The target is an NADP-dependent oxidoreductase domain-containing protein from flowering plants (Mesangiospermae), possibly a single domain of it. The binder is a nanobody, numbered sequentially along its chain rather than by an antibody scheme.

Target sequence: MMAVRNELQIPLVKLGNQGLEVSKLGFGCMILSGMYNSPLLDEDGIAVIKYAFSKGITFFHTSDVYGPHTNEILLGKALKQLPREKIQIATKFGIEKVEFPHMQVNGSPKYVRSCCEASLKHLDVQYIDLYYQHRVDTKVPIEETVGELKKLEEEGKVKYIGLSDASLDTIRRAHAVHPVTALQMEWSLWSPEIEDEIIPLCRELGIGIVPYSPLGRGFLVGKGAVENLAANSVLVHISPVFCVIHL

Starting nanobody: QVQLQESGGGLVQAGSSLRLACAATGSTLNIAIMGWYRQAPGKQRGMVAIILGGDMKVYADSVKGRFTISRDNAKNTVYLQMNSLKPEDTATYYCHAVQILGDPSLGIKASYWGQGTQVTVSS

Here is the predicted structure of the unmutated complex.
């Protein structure tokens, strides 16, 4: 009987051009907490996060709206059992209230700061590696929102910033104030027209891409990730594992 | 809106095998987690094995190497192959599923339980 050394290595890759390095595959923590009629104990969610780390995933995503707050708290508990310096944490702000199917967004500098400080407390960490605006608030100039994010970065509370579902105009304006490291985009918005506009802009500005839902459908880093998505069109479930795209 | 139906439980001798199945029916789009929990009398319900996404599998330490979870995505069915059964595996086994509702970036979810299937392992 031959001994089989089965070693699946997830490489570290650059996400954007600002120096952020993450595992090529990341993990979205959203599914681990805050469930109606919830049966998943904190210890079960922690076990999942530790398992993902044991397989080479170092990049974990959450948001203050998940739960709300309970998802960040769960990830924080797991981080106590893991080497913080080897992990990149992404969380999000900007959805102030959800009353399904509606939501209220807030991009004001005061709100941004209060969210960041709350997330640091919930995660029980000294810094967030990647901090996204979850949804842009069009009633607040993006320059003001990103101006506050820049201050938080200068204070050492966040290391890199991102945007989720932002328009081309918003991305350009935000990046001019302070470098945007990553863009998170919903898979259902992924189209040839977006590829013709979003990809060139992110390449021009050095912005990495994190696609979400339906993640794991063959996403690969770079141009191949986009091509592989079409091959998995028959999937009827959602994976928490996602593949970052470095252009 | 999701119904879970377990099957495959029973009474077996120690060292035997059983295979549990759980079929998800109803509005089954966007099921992100399926798995098995168990509860012995006087104990809390605890995770046995879960499967996330395509093939991420997490097991309780007490069953590693003996139990295997698998999923048929087209049928929204999860299986638990239980080998080398021990009397301490005696419990009610519950199927569990997590469904993502609406915009997945918003974190709205529901969870569902089956009614349970009894596994009894005699010495």
């Amino acid at each position: 009987m031959m001994a089989v050394r089965n070693e699946l290595q997830i490489p570290l890759v650059k996400l954007g051009n600002q120096g952020l390095e993450v595992s090529k595959l990341g993990f979205g923590c959203m599914i681990l907490s805050g469930m109606y009629n919830s049966p998943l104990l904190d210890e079960d969610g922690i076990a999942v996060i530790k398992y993902a780390f044991s397989k080479g995933i170092t990049f974990f995503h959450t948001s203050d709206v998940y739960g709300p707050h309970t998802n960040e708290i769960l990830l924080g508990k797991a981080l106590k059992q893991l080497p913080r310096e080897k992990i990149q944490i992404a969380t999000k702000f900007g959805i102030e209230k959800v009353e399904f199917p509606h939501m209220q967004v807030n991009g004001s500098p005061k709100y941004v700061r209060s969210c960041c400080e709350a997330s640091l407390k919930h995660l029980d960490v000294q810094y967030i590696d990647l901090y996204y605006q979850h949804r842009v608030d069009t009633k607040v100039p993006i320059e003001e929102t990103v101006g506050e994010l820049k201050k938080l970065e200068e204070e050492g509370k966040v290391k890199y910033i991102g945007l989720s579902d932002a328009s081309l105009d918003t991305i350009r304006r935000a990046h001019a104030v302070h470098p945007v490291t990553a863009l998170q985009m919903e898979w259902s918005l992924w189209s040839p027209e977006i590829e013709d506009e979003i990809i060139p802009l992110c390449r021009e500005l050095g912005i990495g891409i994190v696609p979400y839902s339906p993640l794991g459908r063959g996403f690969l880093v770079g141009k191949g990730a986009v091509e592989n998505l079409a091959a998995n069109s028959v999937l009827v479930h959602i994976s928490p594992v996602f593949c970052v795209i470095h252009l | 809106q999701v119904q879970l139906q377990e099957s495959g439980g029973g009474l077996v001798q120690a060292g035997s095998s059983l295979r549990l199945a759980c079929a998800a029916t109803g509005s089954t789009l966007n099921i992100a987690i399926m798995g098995w929990y168990r509860q012995a009398p006087g104990k809390q319900r605890g995770m046995v094995a879960i499967i996330l996404g395509g093939d991420m599998k997490v097991y309780a330490d007490s069953v590693k190497g003996r139990f295997t979870i698998s999923r048929d995505n087209a049928k929204n069915t999860v299986y638990l192959q239980m080998n080398s059964l021990k009397p301490e595996d005696t419990a009610t086994y519950y199927c569990h599923a997590v469904q993502i509702l609406g915009d997945p970036s918003l974190g709205i979810k529901a969870s569902y339980w089956g009614q349970g299937t009894q596994v009894t392992v005699s010495s």

The site spans the target's Met30–Leu40 stretch, a helix bearing Tyr51, a polar region around Arg135 and a loop near Pro240. Every structure and binding effect here is a computer prediction, not a measurement. Each trial alters the best nanobody so far, called the incumbent.

## Trial 1: position 108

Problem: What does leucine in place of Ile108 do in CDR3?

Solution: The modelled interaction gets stronger, and this design becomes the incumbent. Isoleucine only grazes the target's Val98 and Phe100, and leucine has no stable contact. The pose shifts, however, bringing binder Ile31 and Met34 against target Phe219, and binder Arg71 against Leu220. The benefit seems indirect.

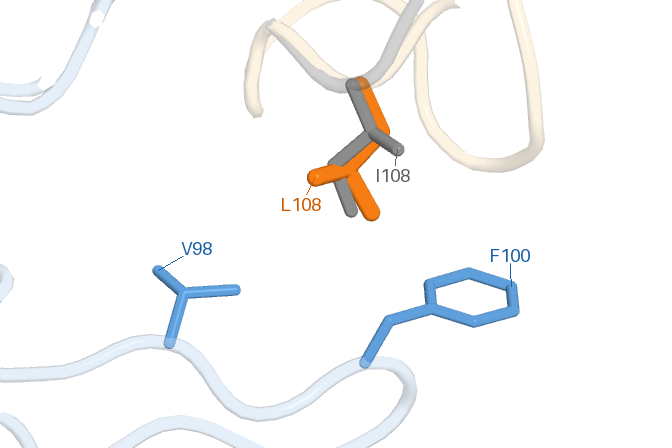
Leucine in place of Ile108 near target Val98 and Phe100, with the old side chain gray, the new one orange and target residues blue. Here and below, any dashes link polar atoms that lie close in one sampled model; a bond that most other predictions lack is treated as absent in the text.

## Trial 2: CDR1 and CDR3

Problem: What follows from threonine in place of Ile31, proline in place of Val98, phenylalanine in place of Leu106 and proline in place of Gly107?

Solution: The modelled interaction gets far weaker, with no reliable pose. The original isoleucine, valine and leucine lie against target Phe219, Met35 and Met103, respectively. Losing that packing or constraining CDR3 with prolines could be responsible.

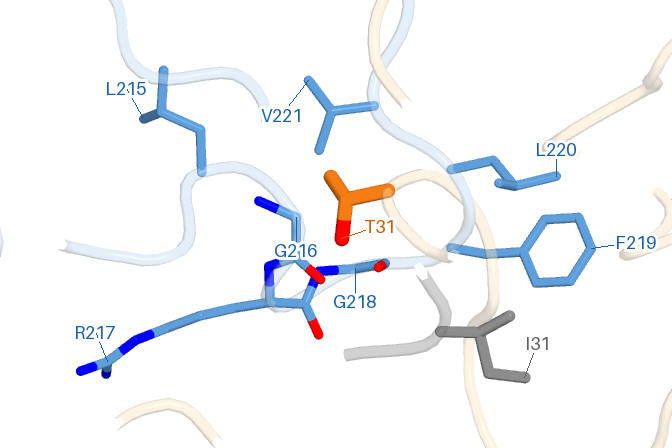
Threonine in place of Ile31, laid onto the earlier pose beside target Phe219 and Leu220.

## Trial 3: positions 32 and 54

Problem: How do lysine in place of Ala32 and arginine in place of Gly54 fare?

Solution: The modelled interaction becomes much weaker, and the binder cannot be placed confidently. In the incumbent, Ala32 rests on target Ile31, and Gly54 forms a backbone hydrogen bond with target Val221. Long, charged side chains may fit poorly at such close quarters, though either could be the cause.

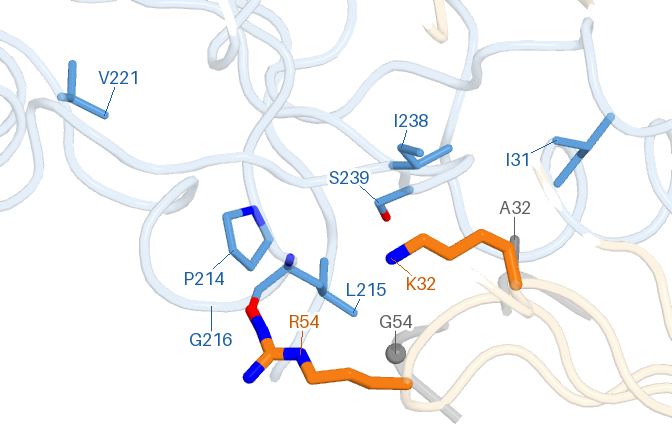
Lysine in place of Ala32 and arginine in place of Gly54, with target Ile31 and Val221.

## Trial 4: position 111

Problem: What is the effect of aspartate in place of Ser111?

Solution: The modelled interaction gets weaker. Both side chains merely brush the target loop around Met35 and Tyr36. The pose moves and the packing on target Phe219 and Leu220 disappears, which the local contacts do not explain.

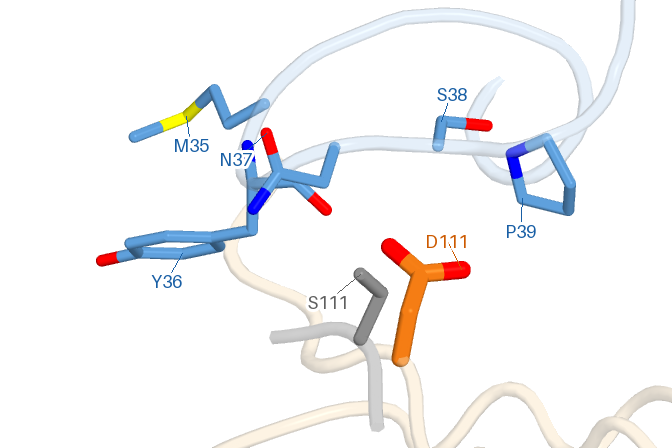
Aspartate in place of Ser111 beside target residues Met35 to Pro39.

## Trial 5: positions 33 and 109

Problem: What happens with methionine in place of Ile33 and leucine in place of Lys109?

Solution: A stronger modelled interaction makes this the incumbent. Methionine keeps the contact with target Ile31 and also reaches Pro39 and Leu40. Leucine gives up lysine's hydrogen bonds to the backbone of target Met30 and Ser33, and lies against Ile31, Gly34 and Pro39. Binder Val98 joins this cluster, while Gly107 gains a backbone hydrogen bond with target Met35. Together, the substitutions appear to cover a nonpolar patch more fully.

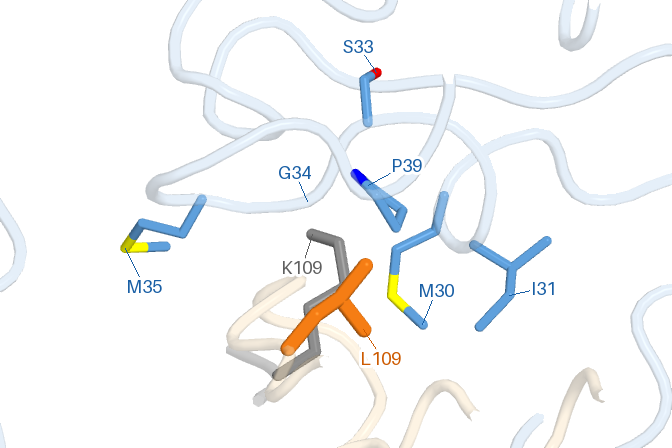
Leucine in place of Lys109 among target Met30, Ile31, Gly34 and Pro39.

## Trial 6: CDR2 and position 111

Problem: What comes of leucine in place of Gly54, tryptophan in place of Met56, glycine in place of Lys57 and aspartate in place of Ser111?

Solution: The modelled interaction gets stronger, and all four substitutions carry forward. Leu54 adds contact with target Val241. Tryptophan retains methionine's contacts with target Tyr51, Ala52 and Val241, trading Phe27 for Lys55 and Ile57; its broad ring plausibly suits this largely nonpolar surface. Position 57 still only skims target Tyr51. Asp111 now rests on target Pro39, so a substitution that is unfavorable alone in trial 4 can belong to a better combination. Credit cannot be divided among the four.

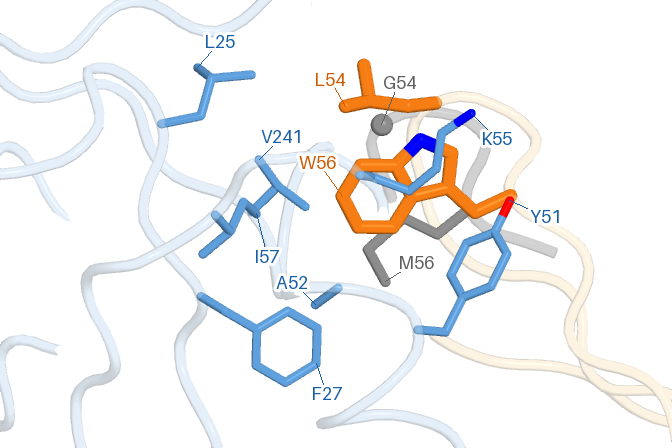
Tryptophan in place of Met56 and leucine in place of Gly54, near target Tyr51, Lys55, Ile57 and Val241.

## Trial 7: positions 52 and 56

Problem: What do valine in place of Leu52 and aspartate in place of Trp56 bring?

Solution: The modelled interaction gets far weaker. The shorter valine loses target Pro240. Aspartate touches and hydrogen-bonds to target Tyr51 but gives up tryptophan's other partners. The pose shifts, and binder Met33 loses target Leu40. The new hydrogen bond apparently cannot repay so much lost packing.

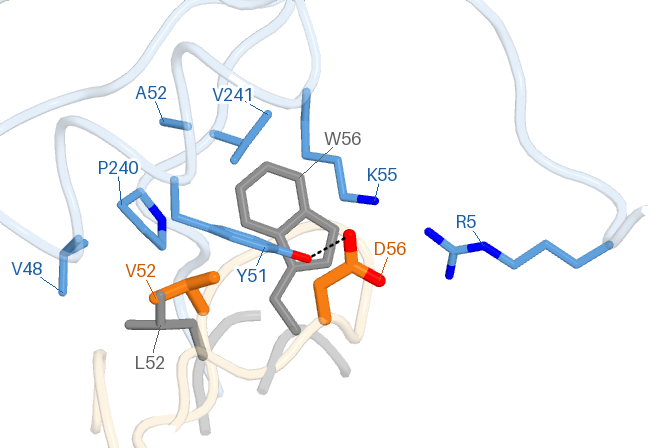
Aspartate in place of Trp56 and valine in place of Leu52, near target Tyr51, Pro240 and Val241.

## Trial 8: position 109

Problem: Does isoleucine in place of Leu109 matter?

Solution: The modelled interaction is essentially unchanged, and the incumbent stays. Isoleucine keeps target Ile31, Gly34 and Pro39, and packs against Asn37, where leucine has a backbone hydrogen bond. Either isomer seems to fill the space adequately.

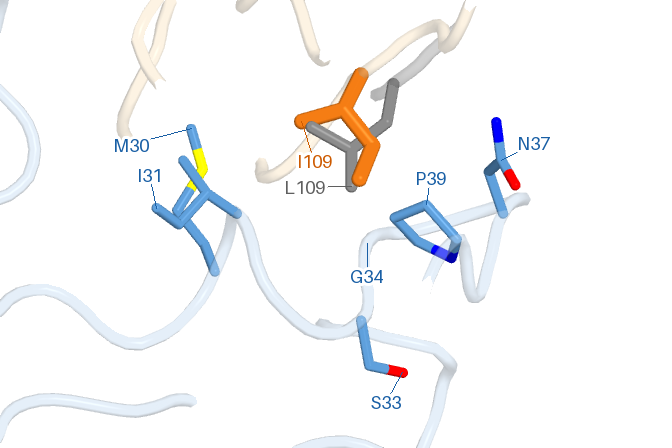
Isoleucine in place of Leu109 beside target Ile31, Gly34, Asn37 and Pro39.

## Trial 9: CDR1 and position 111

Problem: What results from phenylalanine in place of Leu29, glycine in place of Asn30, arginine in place of Met33 and asparagine in place of Asp111?

Solution: The modelled interaction weakens. Phenylalanine finds target Leu215, which glycine just grazes. Arginine hydrogen-bonds to the backbone of target Ile31 but loses Leu40, and binder positions 98 and 111 both lose target Pro39. A charge may disturb this nonpolar cluster, although arginine is not tested alone.

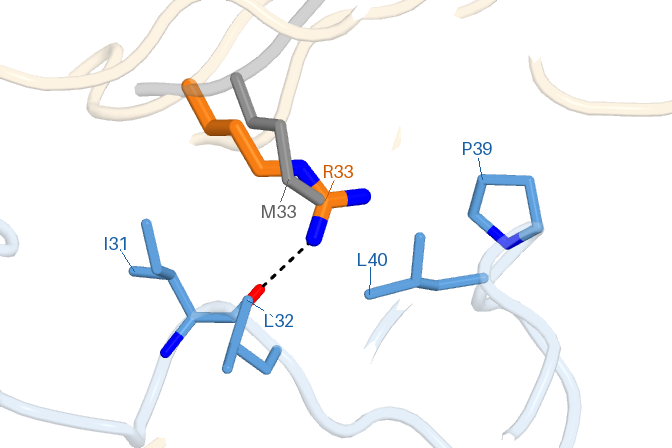
Arginine in place of Met33 near target Ile31, Pro39 and Leu40.

## Trial 10: position 31

Problem: How does the binder respond to arginine in place of Ile31?

Solution: The modelled interaction gets weaker. Isoleucine only brushes target Leu235, whereas arginine lies against Pro214. But the pose shifts: binder Leu54 and Trp56 lose target Val241, and Trp56 also loses Ala52. The new contact seems to come at CDR2's expense.

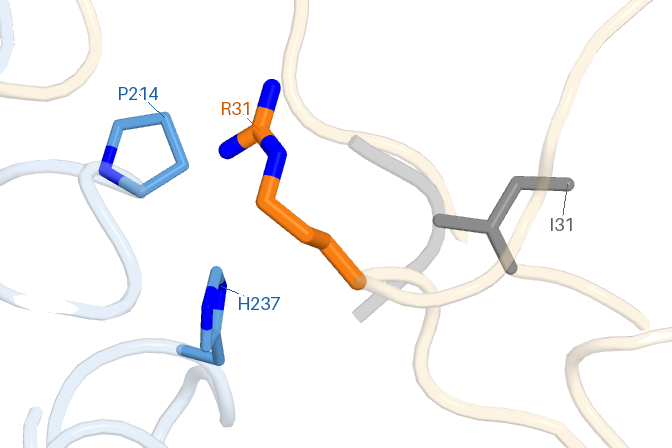
Arginine in place of Ile31 near target Pro214 and His237, with the old binder laid onto the new pose.

## Trial 11: all three CDRs

Problem: What happens with serine in place of Asn30, tyrosine in place of Gly57, threonine in place of Leu106 and phenylalanine in place of Leu109?

Solution: The result is a much weaker modelled interaction. Serine gains target Ile238, and Tyr57 forms a backbone hydrogen bond to target Tyr51. However, threonine only skims target Met103, and phenylalanine loses Ile31, Pro39 and the hydrogen bond to Asn37. One replacement may be too small and the other too bulky, though neither is isolated.

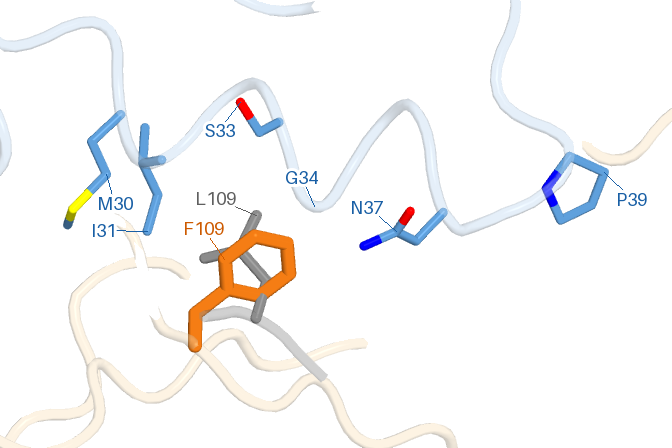
Phenylalanine in place of Leu109 near target Ile31, Ser33, Gly34 and Pro39.

## Trial 12: position 54

Problem: What does asparagine in place of Leu54 change?

Solution: The modelled interaction holds about level, so leucine stays. Asparagine also rests on target Val241, while binder Asn30 and Ala32 pick up Ile238. This position apparently need not be hydrophobic.

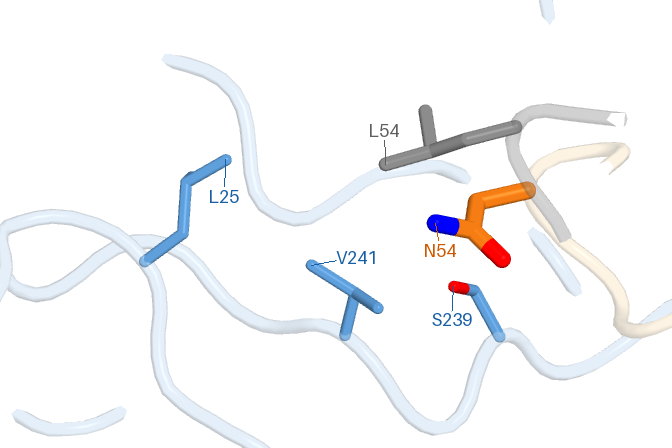
Asparagine in place of Leu54 beside target Val241.

## Trial 13: positions 34 and 107

Problem: How do phenylalanine in place of Met34 and tyrosine in place of Gly107 fare?

Solution: The modelled interaction gets far weaker. Position 34 loses target Leu235. Tyrosine meets target Met30 and Pro214, but glycine's backbone hydrogen bond with Met35 is gone. As the pose shifts, binder Asp103 loses its salt bridge to Arg135, and Ser105 its backbone hydrogen bonds to Tyr66 and His134. The added bulk probably dislodges CDR3, though either ring could contribute.

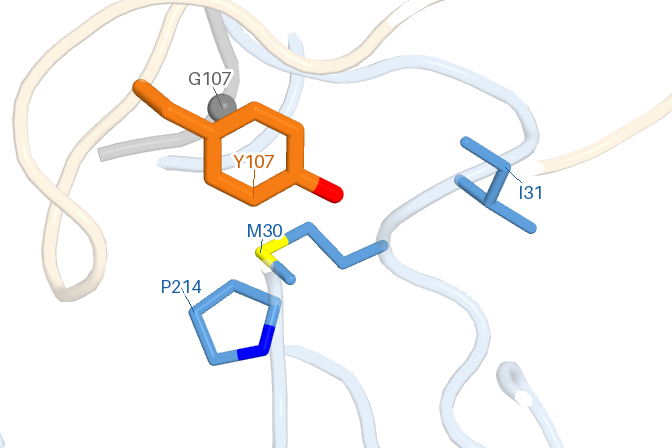
Tyrosine in place of Gly107 near target Met30 and Pro214, with the old binder laid onto the new pose.

## Trial 14: positions 28, 29, 57 and 111

Problem: What follows from isoleucine in place of Thr28, phenylalanine in place of Leu29, lysine in place of Gly57 and asparagine in place of Asp111?

Solution: The modelled interaction gets weaker. The new CDR1 side chains only graze target Val236. Lys57 makes a backbone hydrogen bond to target Tyr51, and Asn111 keeps Pro39 while adding Ser38. Yet the pose shifts, separating binder Met33, Leu54 and Val58 from target Leu40, Val241 and Ala47, respectively. These losses may outweigh the gains.

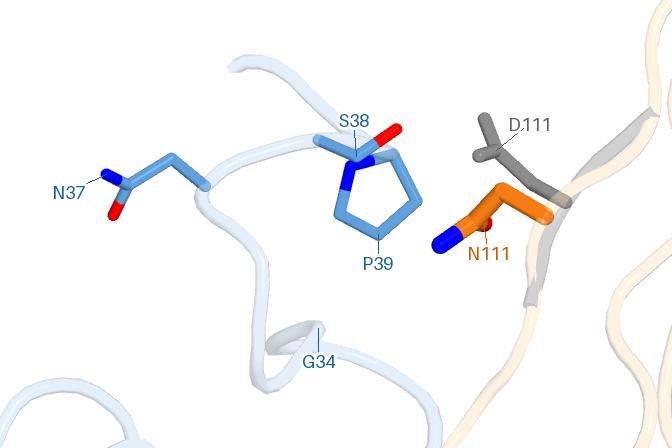
Asparagine in place of Asp111 beside target Ser38 and Pro39.

## What the target wants

The best design comes from trial 6 and carries the substitutions of trials 1, 5 and 6. Its modelled interaction is far stronger than the starting nanobody's, and its interface is predicted with confidence.

Final nanobody: QVQLQESGGGLVQAGSSLRLACAATGSTLNIAMMGWYRQAPGKQRGMVAIILGLDWGVYADSVKGRFTISRDNAKNTVYLQMNSLKPEDTATYYCHAVQILGDPSLGLLADYWGQGTQVTVSS

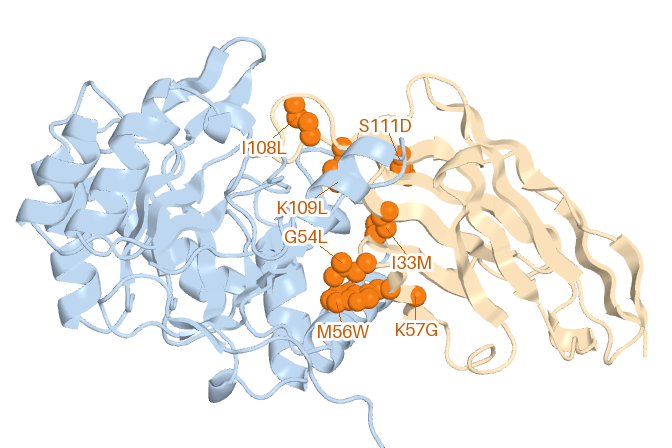
The final complex, with the target pale blue, the binder pale orange and side chains that differ from the start as orange spheres.

The predictions favor nonpolar cover for the target's Ile31, Pro39 and Leu40, supplied by binder Met33, Val98 and leucine or isoleucine at 109. In CDR2, they favor Trp56 against target Tyr51 and its neighbors, supported by Leu52 on Pro240 and Val58 on the helix. Position 54 accepts leucine or asparagine. In CDR3, they favor keeping Asp103 paired with target Arg135, Ser105 hydrogen-bonded nearby, Leu106 on Met103 and glycine at 107.

The predictions disfavor arginine at binder position 31 and, with less certainty because these changes come in combinations, charges at 32, 33 or 56, rings at 34, 107 or 109, and prolines at 98 or 107. A new contact is not expected to help if it displaces packing elsewhere.